# Substitutions in a nanobody against a GIY-YIG domain-containing protein

The starting design was a nanobody (VHH) of 116 residues, modelled against a GIY-YIG domain-containing protein from Bacillaceae. It lay across several of the target's strands and reached the loops and helices beside them.

Target sequence, which may be one domain of the protein: MTFITLDQLIEQDALVIPQADAVLSSTEIKEGARFNSRGGVYTFYNRYLEPLYIGISVNVGKRVMEHFDTPKGNKDLCQYIKREPVYVSVFYEDRKTYQDIYESYLIQTMNPRFNVDKTGRKKV

Starting nanobody sequence: QLQLVESGGGLVQAGGSLRLSCTASGSIFMAGWFRQGPGKEREFVAYISSSGSEIYYADSVKGRFTISRDNAKNTLYLQMNSLKSEDTAVYYCAAVSSEYGYLVVWGKGTRVTVSS

In silico complex, binder last:
């Protein structure tokens, strides 16, 4: 198996991240707005444009709501949402392998606050 | 490759006003203004949502600065009134790109100097 790093893909212009399909604020979500029940990649931001969390799901509509409703997905994100407005962008992608590639790239590139365990920063 | 270009900076006397503009080369989602004063870290100034319906300001500028946007022109504005010497800084716009989805893009900045 040959491994290509994410940085090598970017340098070669081989990886194109899809345009966001939808963006909702925490205010809009609390007022009833929802993302579609499709697979995809989602990113949480705060009002300072800092990325907070990146994730993937076979059902983004359900998964985003779980982050609002319960600490099970990420305790720190759930507590943050209670204190501050947040903004969520989504692009839909039903192919799991592509979701994994996009998530890995975005976490490595953006270093979101609450994805520390997925950044791969610690070396042995 | 989204690009952001700020303009409108300059020298102004305390109590005066300036209007900054930030023109994007493509569509942008949420956006904001930030600034870095001499010997200071970059700090948040103002935020505006994609639609313009949600706006937040740093306490130090609230009531004096107004952020706005014109999505048809891909342009972000900062109206700065009642300027003080402590507003002296390089001002940066930043935005989340609607193309390539998730990178925050920064402008190169425009200098504002407020003299006594």
């Amino acid at each position: 198996m040959t491994f290509i790093t994410l940085d090598q893909l970017i340098e070669q212009d081989a990886l194109v991240i899809p345009q966001a399909d939808a963006v909702l604020s925490s205010t809009e979500i609390k007022e009833g707005a929802r993302f579609n029940s499709r697979g995809g990649v989602y990113t949480f931001y705060n009002r300072y444009l800092e990325p907070l969390y990146i994730g993937i799901s076979v059902n983004v509509g359900k998964r985003v709501m779980e982050h609002f409703d319960t600490p099970k997905g990420n305790k720190d994100l759930c507590q943050y949402i209670k204190r501050e407005p947040v903004y969520v962008s989504v692009f839909y992608e039903d192919r799991k392998t592509y979701q994994d590639i996009y998530e890995s790239y975005l976490i490595q590139t953006m270093n979101p606050r609450f994805n520390v365990d997925k950044t791969g920063r610690k070396k042995v | 490759q989204l690009q952001l270009v700020e303009s409108g900076g300059g020298l102004v006397q305390a109590g005066g006003s300036l209007r900054l503009s930030c023109t994007a080369s493509g569509s942008i989602f949420m956006a904001g203004w930030f600034r870095q004063g001499p010997g200071k870290e970059r700090e948040f100034v103002a935020y505006i949502s994609s639609s313009g319906s949600e706006i937040y300001y740093a306490d130090s500028v609230k009531g004096r600065f107004t952020i706005s946007r014109d999505n048809a022109k891909n342009t972000l504005y900062l109206q700065m009134n009642s300027l003080k010497s402590e507003d002296t800084a390089v001002y940066y716009c930043a935005a989340v790109s609607s193309e390539y989805g998730y990178l925050v893009v920064w402008g190169k900045g425009t200098r504002v100097t407020v003299s006594s």

All structures and binding outcomes here are computed predictions, untested by experiment. Residues are numbered sequentially along each chain, not by an antibody scheme.

The nanobody's Met30 rested against target Tyr45, Leu49 and Tyr87. That leucine was also surrounded by binder Phe34, Tyr47, Val96 and Val104, while binder Phe34 and Phe44 met the neighbouring target Tyr48. To one side, binder Tyr56 lay on target Arg47 and Pro85, and binder Glu54 supplied hydrogen bonds. Elsewhere, the nanobody's third complementarity-determining loop, CDR3, set Tyr102 among target Ile17, Ala20, Ser89, Phe91 and Met110.

Each step was made from the best design so far and compared with it.

## Step 1: Met30Trp

Met30Trp was predicted to diminish binding and was not kept. Methionine had fitted against target Tyr45, Leu49 and Tyr87, but the tryptophan variant could not be placed on the target with confidence, so its contacts are unknown. Methionine is slender and flexible, and a rigid double ring may have been too bulky for this site.

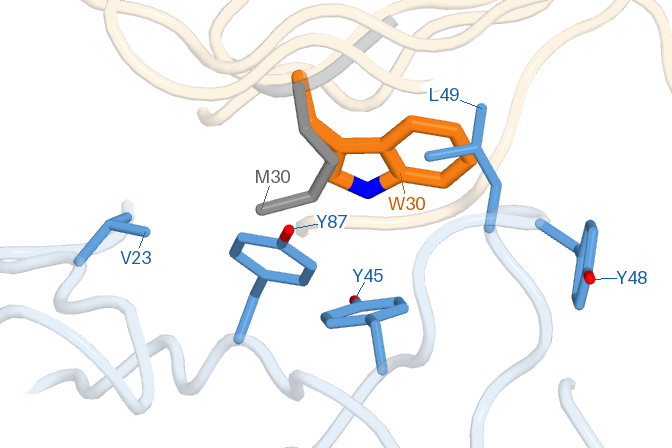
Met30Trp laid onto the earlier design's pose, with the old side chain in gray, the new one in orange, and target residues including Tyr45, Leu49 and Tyr87 in blue. Throughout, dashed lines are the polar contacts of just the one model drawn; a bond that most other predictions lack is treated as absent in the text.

## Step 2: Met30Phe and Val104Phe

With Met30Phe and Val104Phe together, predicted affinity was lower, and the starting design stayed in place. Both original side chains had touched target Leu49, and the variant had no reliable binding arrangement. Added rings could have crowded that leucine, although this step alone could not show which substitution was responsible.

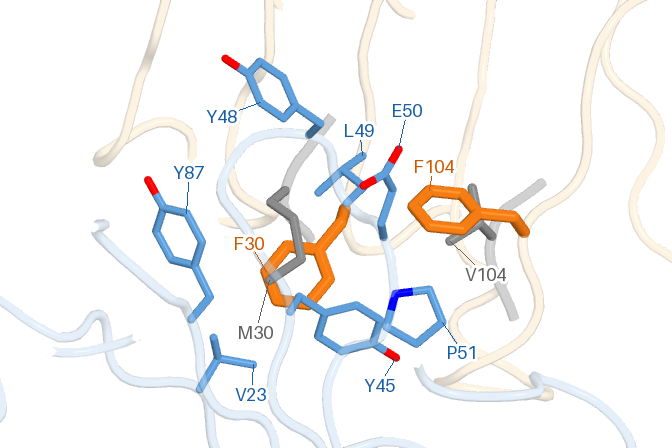
Met30Phe and Val104Phe near target Tyr45, Tyr48, Leu49 and Tyr87.

## Step 3: Gly101Tyr and Tyr102Asn

Pairing Gly101Tyr with Tyr102Asn lowered predicted affinity, so neither was carried forward. Binder Gly101 had made no steady contact, whereas Tyr102 had combined broad packing with a hydrogen bond from its backbone to target Tyr45. The variant's position on the target was uncertain. Asparagine may have offered too little surface, or losing glycine may have restricted the loop's shape.

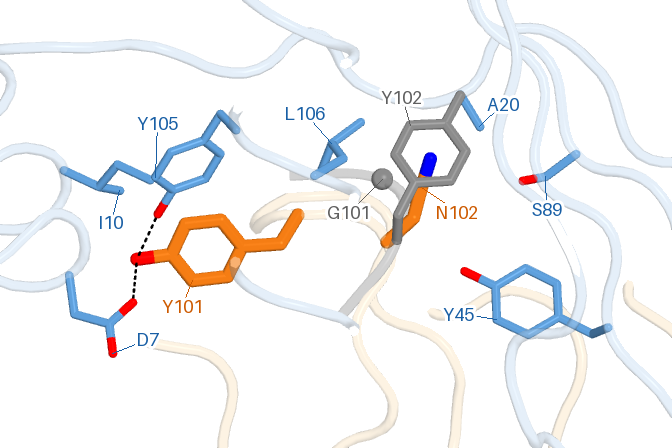
Gly101Tyr and Tyr102Asn with target residues including Ala20, Tyr45, Ser89 and Leu106.

## Step 4: Val104Tyr

Val104Tyr was predicted to diminish binding and was dropped. The compact valine had sat against target Leu49, and no dependable model of the complex emerged with tyrosine. Together with step 2, this suggested limited room for an aromatic ring at position 104.

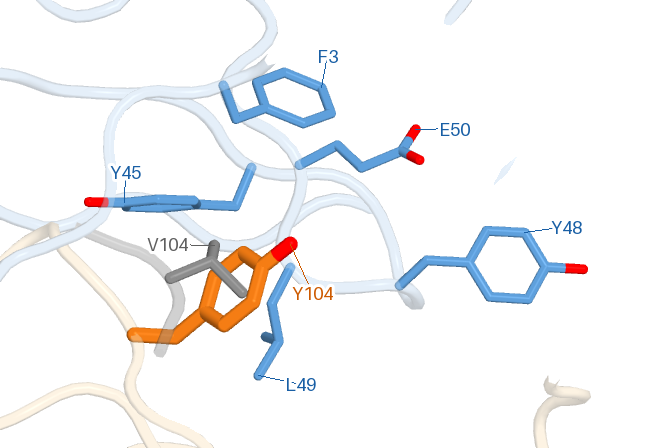
Val104Tyr beside target Tyr45, Tyr48, Leu49 and Glu50.

## Step 5: Glu54Leu

Predicted affinity was lower with Glu54Leu, so the glutamate stayed. It had formed hydrogen bonds with target Ser25, Thr27 and Tyr87, all of which carry hydroxyl groups that suit a carboxylate. Leucine's side chain cannot accept such bonds, which may be why the variant found no convincing placement.

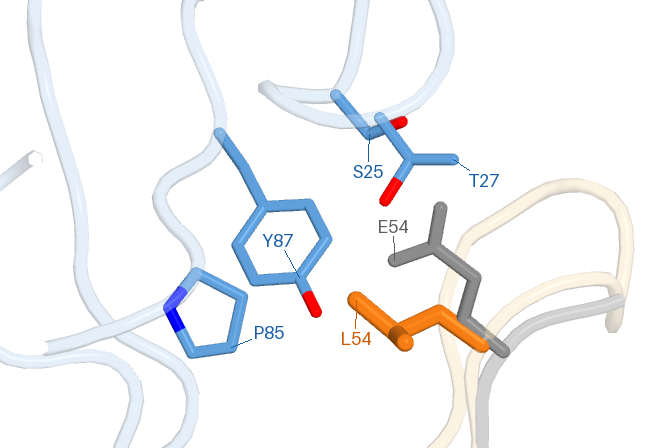
Glu54Leu laid onto the earlier design's pose, with target Ser25, Thr27, Pro85 and Tyr87.

## Step 6: Tyr56Leu and Ala95Ser

The combination of Tyr56Leu and Ala95Ser was predicted to diminish binding and was set aside. Binder Tyr56 had lain against target Arg47 and Pro85, while Ala95 had only grazed target Leu49. The new contacts could not be established. Losing a flat ring beside arginine and proline was one plausible cause, and putting a polar serine near a hydrophobic patch was another.

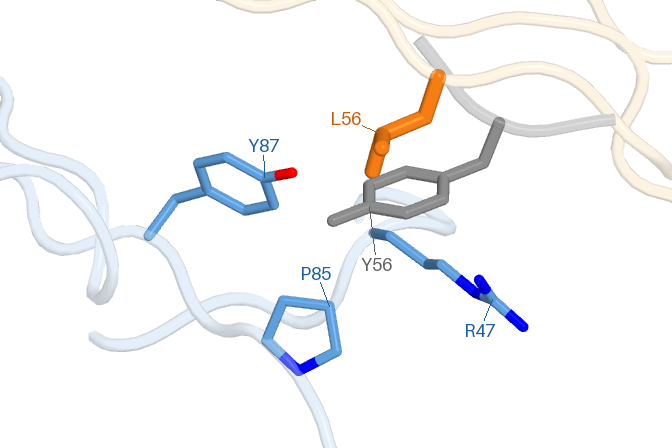
Tyr56Leu with target Arg47, Pro85 and Tyr87.

## Step 7: Glu54Phe

Glu54Phe gave lower predicted affinity and was not retained. A phenyl ring might in principle pack against target Tyr87, but this variant could not be positioned reliably. Both hydrophobic replacements had now fared worse than glutamate, supporting the inference that its hydrogen bonds to target Ser25, Thr27 and Tyr87 mattered.

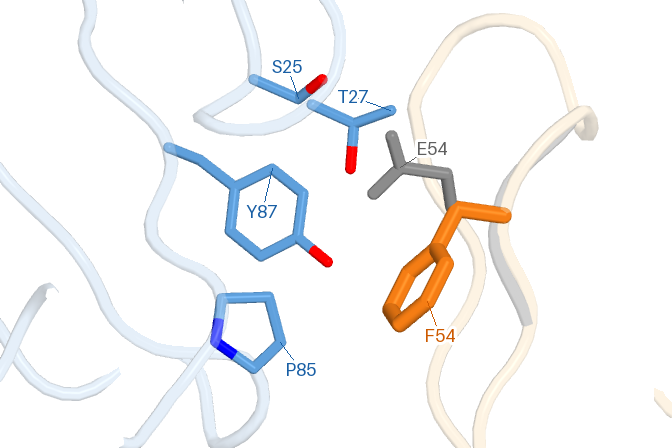
Glu54Phe superimposed on the earlier design's pose, beside target Ser25, Thr27, Pro85 and Tyr87.

## Step 8: Met30Phe

On its own, Met30Phe was predicted to diminish binding, leaving the starting nanobody as the best design so far. No trustworthy arrangement replaced methionine's fit against target Tyr45, Leu49 and Tyr87. This substitution was therefore unfavourable even without Val104Phe. As with tryptophan, being hydrophobic was apparently not enough, and shape or flexibility probably counted too.

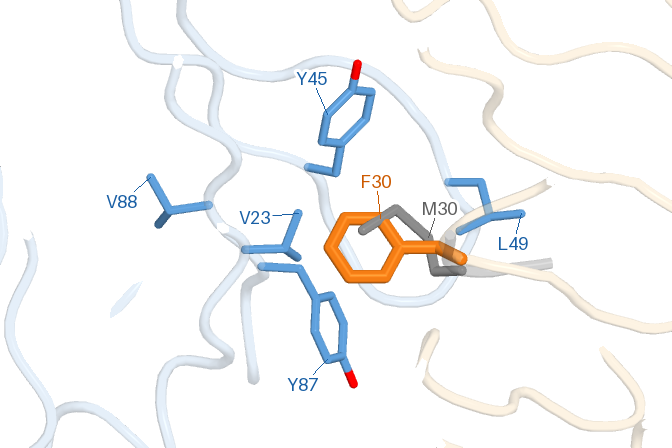
Met30Phe among target Val23, Tyr45, Leu49 and Tyr87.

## Step 9: Tyr56Phe

Tyr56Phe left predicted affinity about the same and was not adopted. The ring still lay on target Arg47 but touched Tyr48 in place of Pro85. Elsewhere, binder Leu103 gained a contact with target Met110, and binder Phe34 lost its contact with Tyr48. The hydroxyl at position 56 seemed dispensable as long as the ring remained.

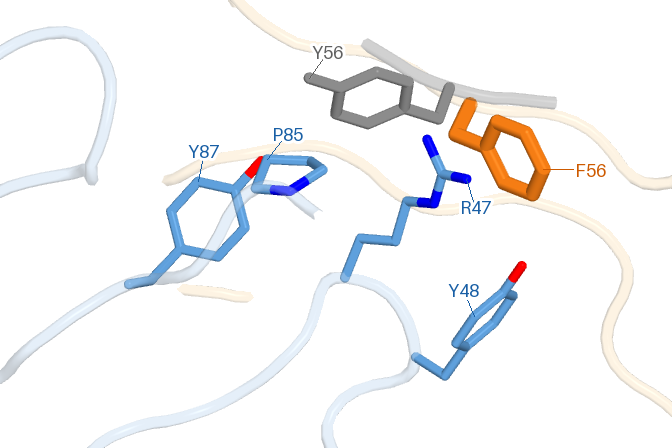
Tyr56Phe alongside target Arg47, Tyr48, Pro85 and Tyr87.

## Step 10: Phe29Ile and Tyr102His

Together, Phe29Ile and Tyr102His were predicted to boost binding, and this variant became the best design so far. Binder Ile29 kept phenylalanine's contact with target Val23 but gave up Ala20. His102 retained the backbone hydrogen bond to target Tyr45, sat against Ala20, Tyr45, Phe91 and Met110, and added a hydrogen bond to Ser89.

Nearby, binder Ser98 formed a backbone-to-backbone hydrogen bond with target Ala20, and binder Leu103 reached target Met110. Histidine's smaller ring can both pack and hydrogen-bond, which may have suited this partly polar surface. This step could not, however, divide the credit between the substitutions.

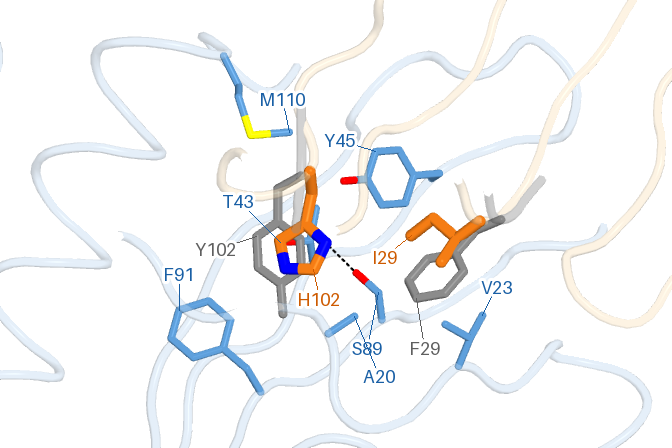
Phe29Ile and Tyr102His with target Ala20, Val23, Tyr45, Ser89, Phe91 and Met110.

## Step 11: Ser98His

Predicted affinity was far higher with Ser98His, which was carried forward. Histidine preserved serine's backbone pairing with target Ala20, added another hydrogen bond to that residue's backbone, and leaned against target Gln19.

The changes extended along CDR3. Binder Gly101 paired its backbone with that of target Pro18, binder His102 gained a hydrogen bond to the backbone of target Ser89, and binder Val104 shifted from target Leu49 to Tyr45. The size of the gain may reflect a better seating of the whole loop, beyond what the new side chain contributed directly.

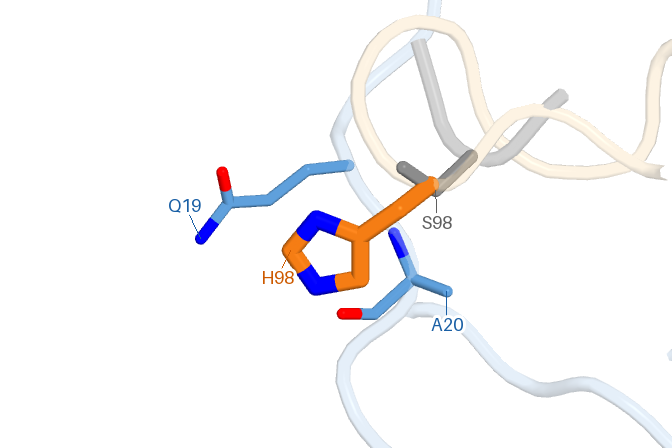
Ser98His next to target Gln19 and Ala20.

## Step 12: Tyr100Ile

Tyr100Ile made no appreciable difference to predicted binding, so tyrosine was retained. In the best design so far, Tyr100 only brushed target Val16, Ile17 and Pro18, whereas isoleucine settled against Ile17. That such different shapes performed alike suggested that this side chain contributed little to the interface.

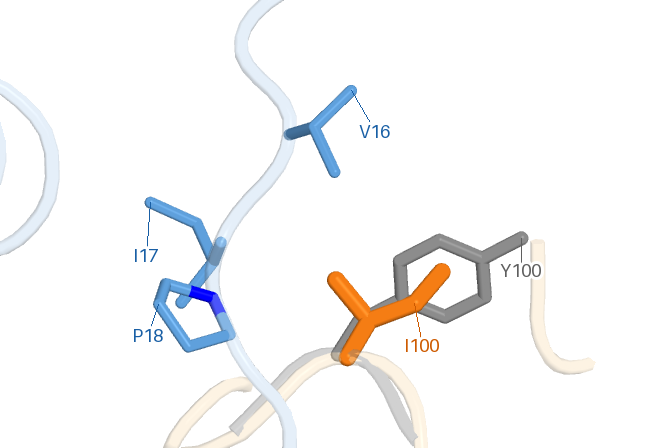
Tyr100Ile near target Val16, Ile17 and Pro18.

## Step 13: Tyr56Asp

Tyr56Asp was predicted to diminish binding sharply and was discarded. Aspartate formed a salt bridge with target Arg47, but tyrosine's packing against Arg47 and Pro85 disappeared. Hydrogen bonds were also lost from binder Glu54 to target Tyr87, from binder His98 to the backbone of target Ala20, and between the backbones of binder Gly101 and target Pro18. Binder Val104 regained target Leu49.

An arginine can look like an invitation for an acid, yet it also offers a good surface for an aromatic ring. Charged groups must shed water to pair, and here the salt bridge apparently could not repay the lost packing and hydrogen bonds.

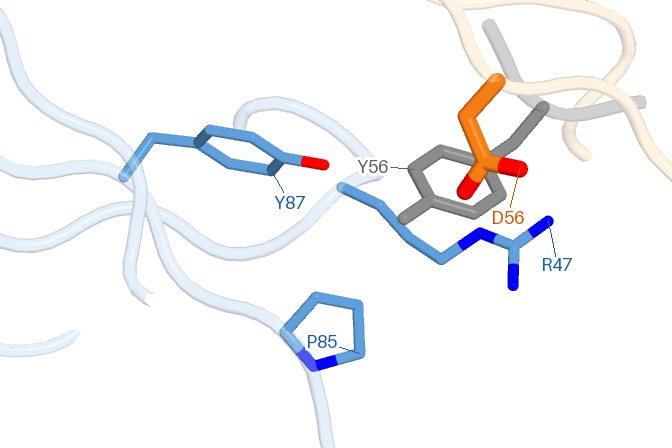
Tyr56Asp with target Arg47, Pro85 and Tyr87.

## Step 14: Tyr47Ile

With Tyr47Ile in the nanobody, predicted affinity was far lower, and the substitution was not kept. The tyrosine had spanned target Arg47, Leu49 and Tyr87, while the variant had no well-defined position on the target. A shorter, branched side chain probably could not cover the same stretch of surface.

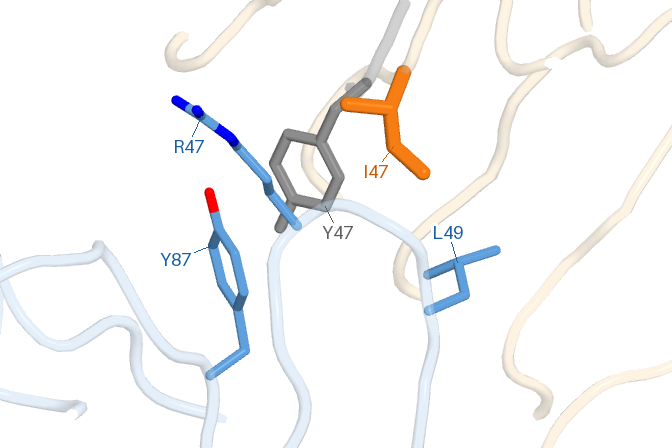
Binder Tyr47Ile facing target Arg47, Leu49 and Tyr87.

## Step 15: Tyr47Phe

Tyr47Phe was predicted to boost binding and joined the best design so far. Phenylalanine kept the contacts with target Arg47, Leu49 and Tyr87, and binder Glu54 now packed against Tyr87 as well. Read beside step 14, this suggested that the ring was the useful part of tyrosine. The hydroxyl may have been costly to bury, though the largely unchanged contacts did not establish the reason.

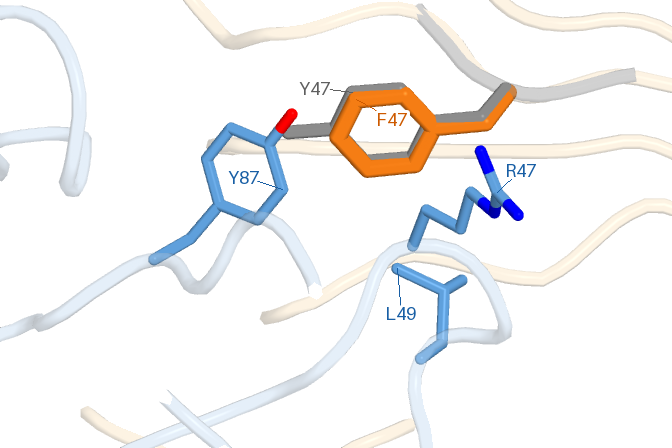
Binder Tyr47Phe facing target Arg47, Leu49 and Tyr87.

## Step 16: His102Tyr

His102Tyr, which restored the starting residue, lowered predicted affinity, so histidine stayed. By now, His102 nestled against target Val41, Tyr42, Thr43, Ser89, Val90, Phe91 and Leu106. It hydrogen-bonded to Thr43 and Ser89, and to the backbones of Ser89 and Val90.

Tyrosine touched target Ile17, Phe91, Leu106 and Met110 and kept only the hydrogen bond from its own backbone to Tyr45. Along the loop, binder His98 lost target Gln19, Gly101 lost its bond to target Pro18, and Leu103 lost target Leu106, while Val104 regained target Leu49. This reversal isolated histidine's advantage in the current design, which probably came from its compact fit and polar ring nitrogens.

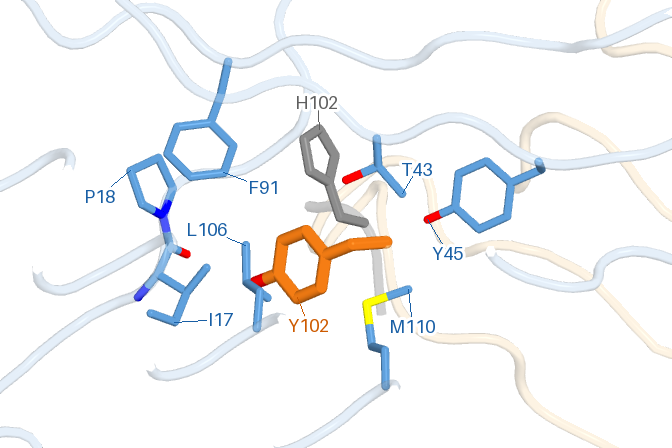
His102Tyr among target Ile17, Pro18, Thr43, Tyr45, Phe91, Leu106 and Met110.

## The final design

The best design overall carried Phe29Ile, Tyr47Phe, Ser98His and Tyr102His. Its predicted affinity was far higher than the starting nanobody's, and its interface was modelled with confidence.

Final nanobody sequence: QLQLVESGGGLVQAGGSLRLSCTASGSIIMAGWFRQGPGKEREFVAFISSSGSEIYYADSVKGRFTISRDNAKNTLYLQMNSLKSEDTAVYYCAAVSHEYGHLVVWGKGTRVTVSS

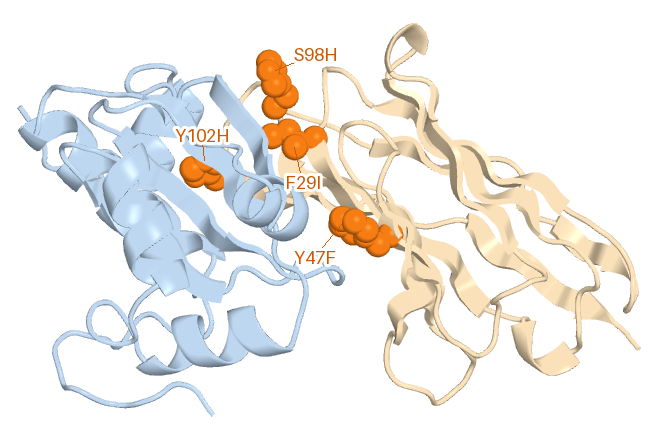
The whole final complex, with the target in pale blue, the nanobody in pale orange, and the side chains changed by Phe29Ile, Tyr47Phe, Ser98His and Tyr102His as orange spheres.

## What this target wants from a binder

The predictions favour a CDR3 that combines close packing with hydrogen bonds, including bonds to the target's backbone. Binder His98 and Gly101 engaged the target loop from Pro18 to Ala20, while His102 fitted against the strands around target Thr43 and Ser89. Position 100 accepted either tyrosine or isoleucine. Binder Ile29 covered target Val23, although its own contribution was never isolated.

Across target Tyr45, Arg47, Leu49 and Tyr87, the predictions favour hydrophobic side chains of particular shapes: flexible methionine at binder position 30, compact valine at 104, phenylalanine at 47, and tyrosine or phenylalanine at 56. Position 54 was best served by glutamate, which hydrogen-bonded to target Ser25 and Tyr87 in the final model.

They argue against aromatic rings at 30 or 104, hydrophobic replacements at 54, and a return to tyrosine at 102. They also disfavour removing the ring at 47 or 56, even when, as at 56, the replacement gains a salt bridge.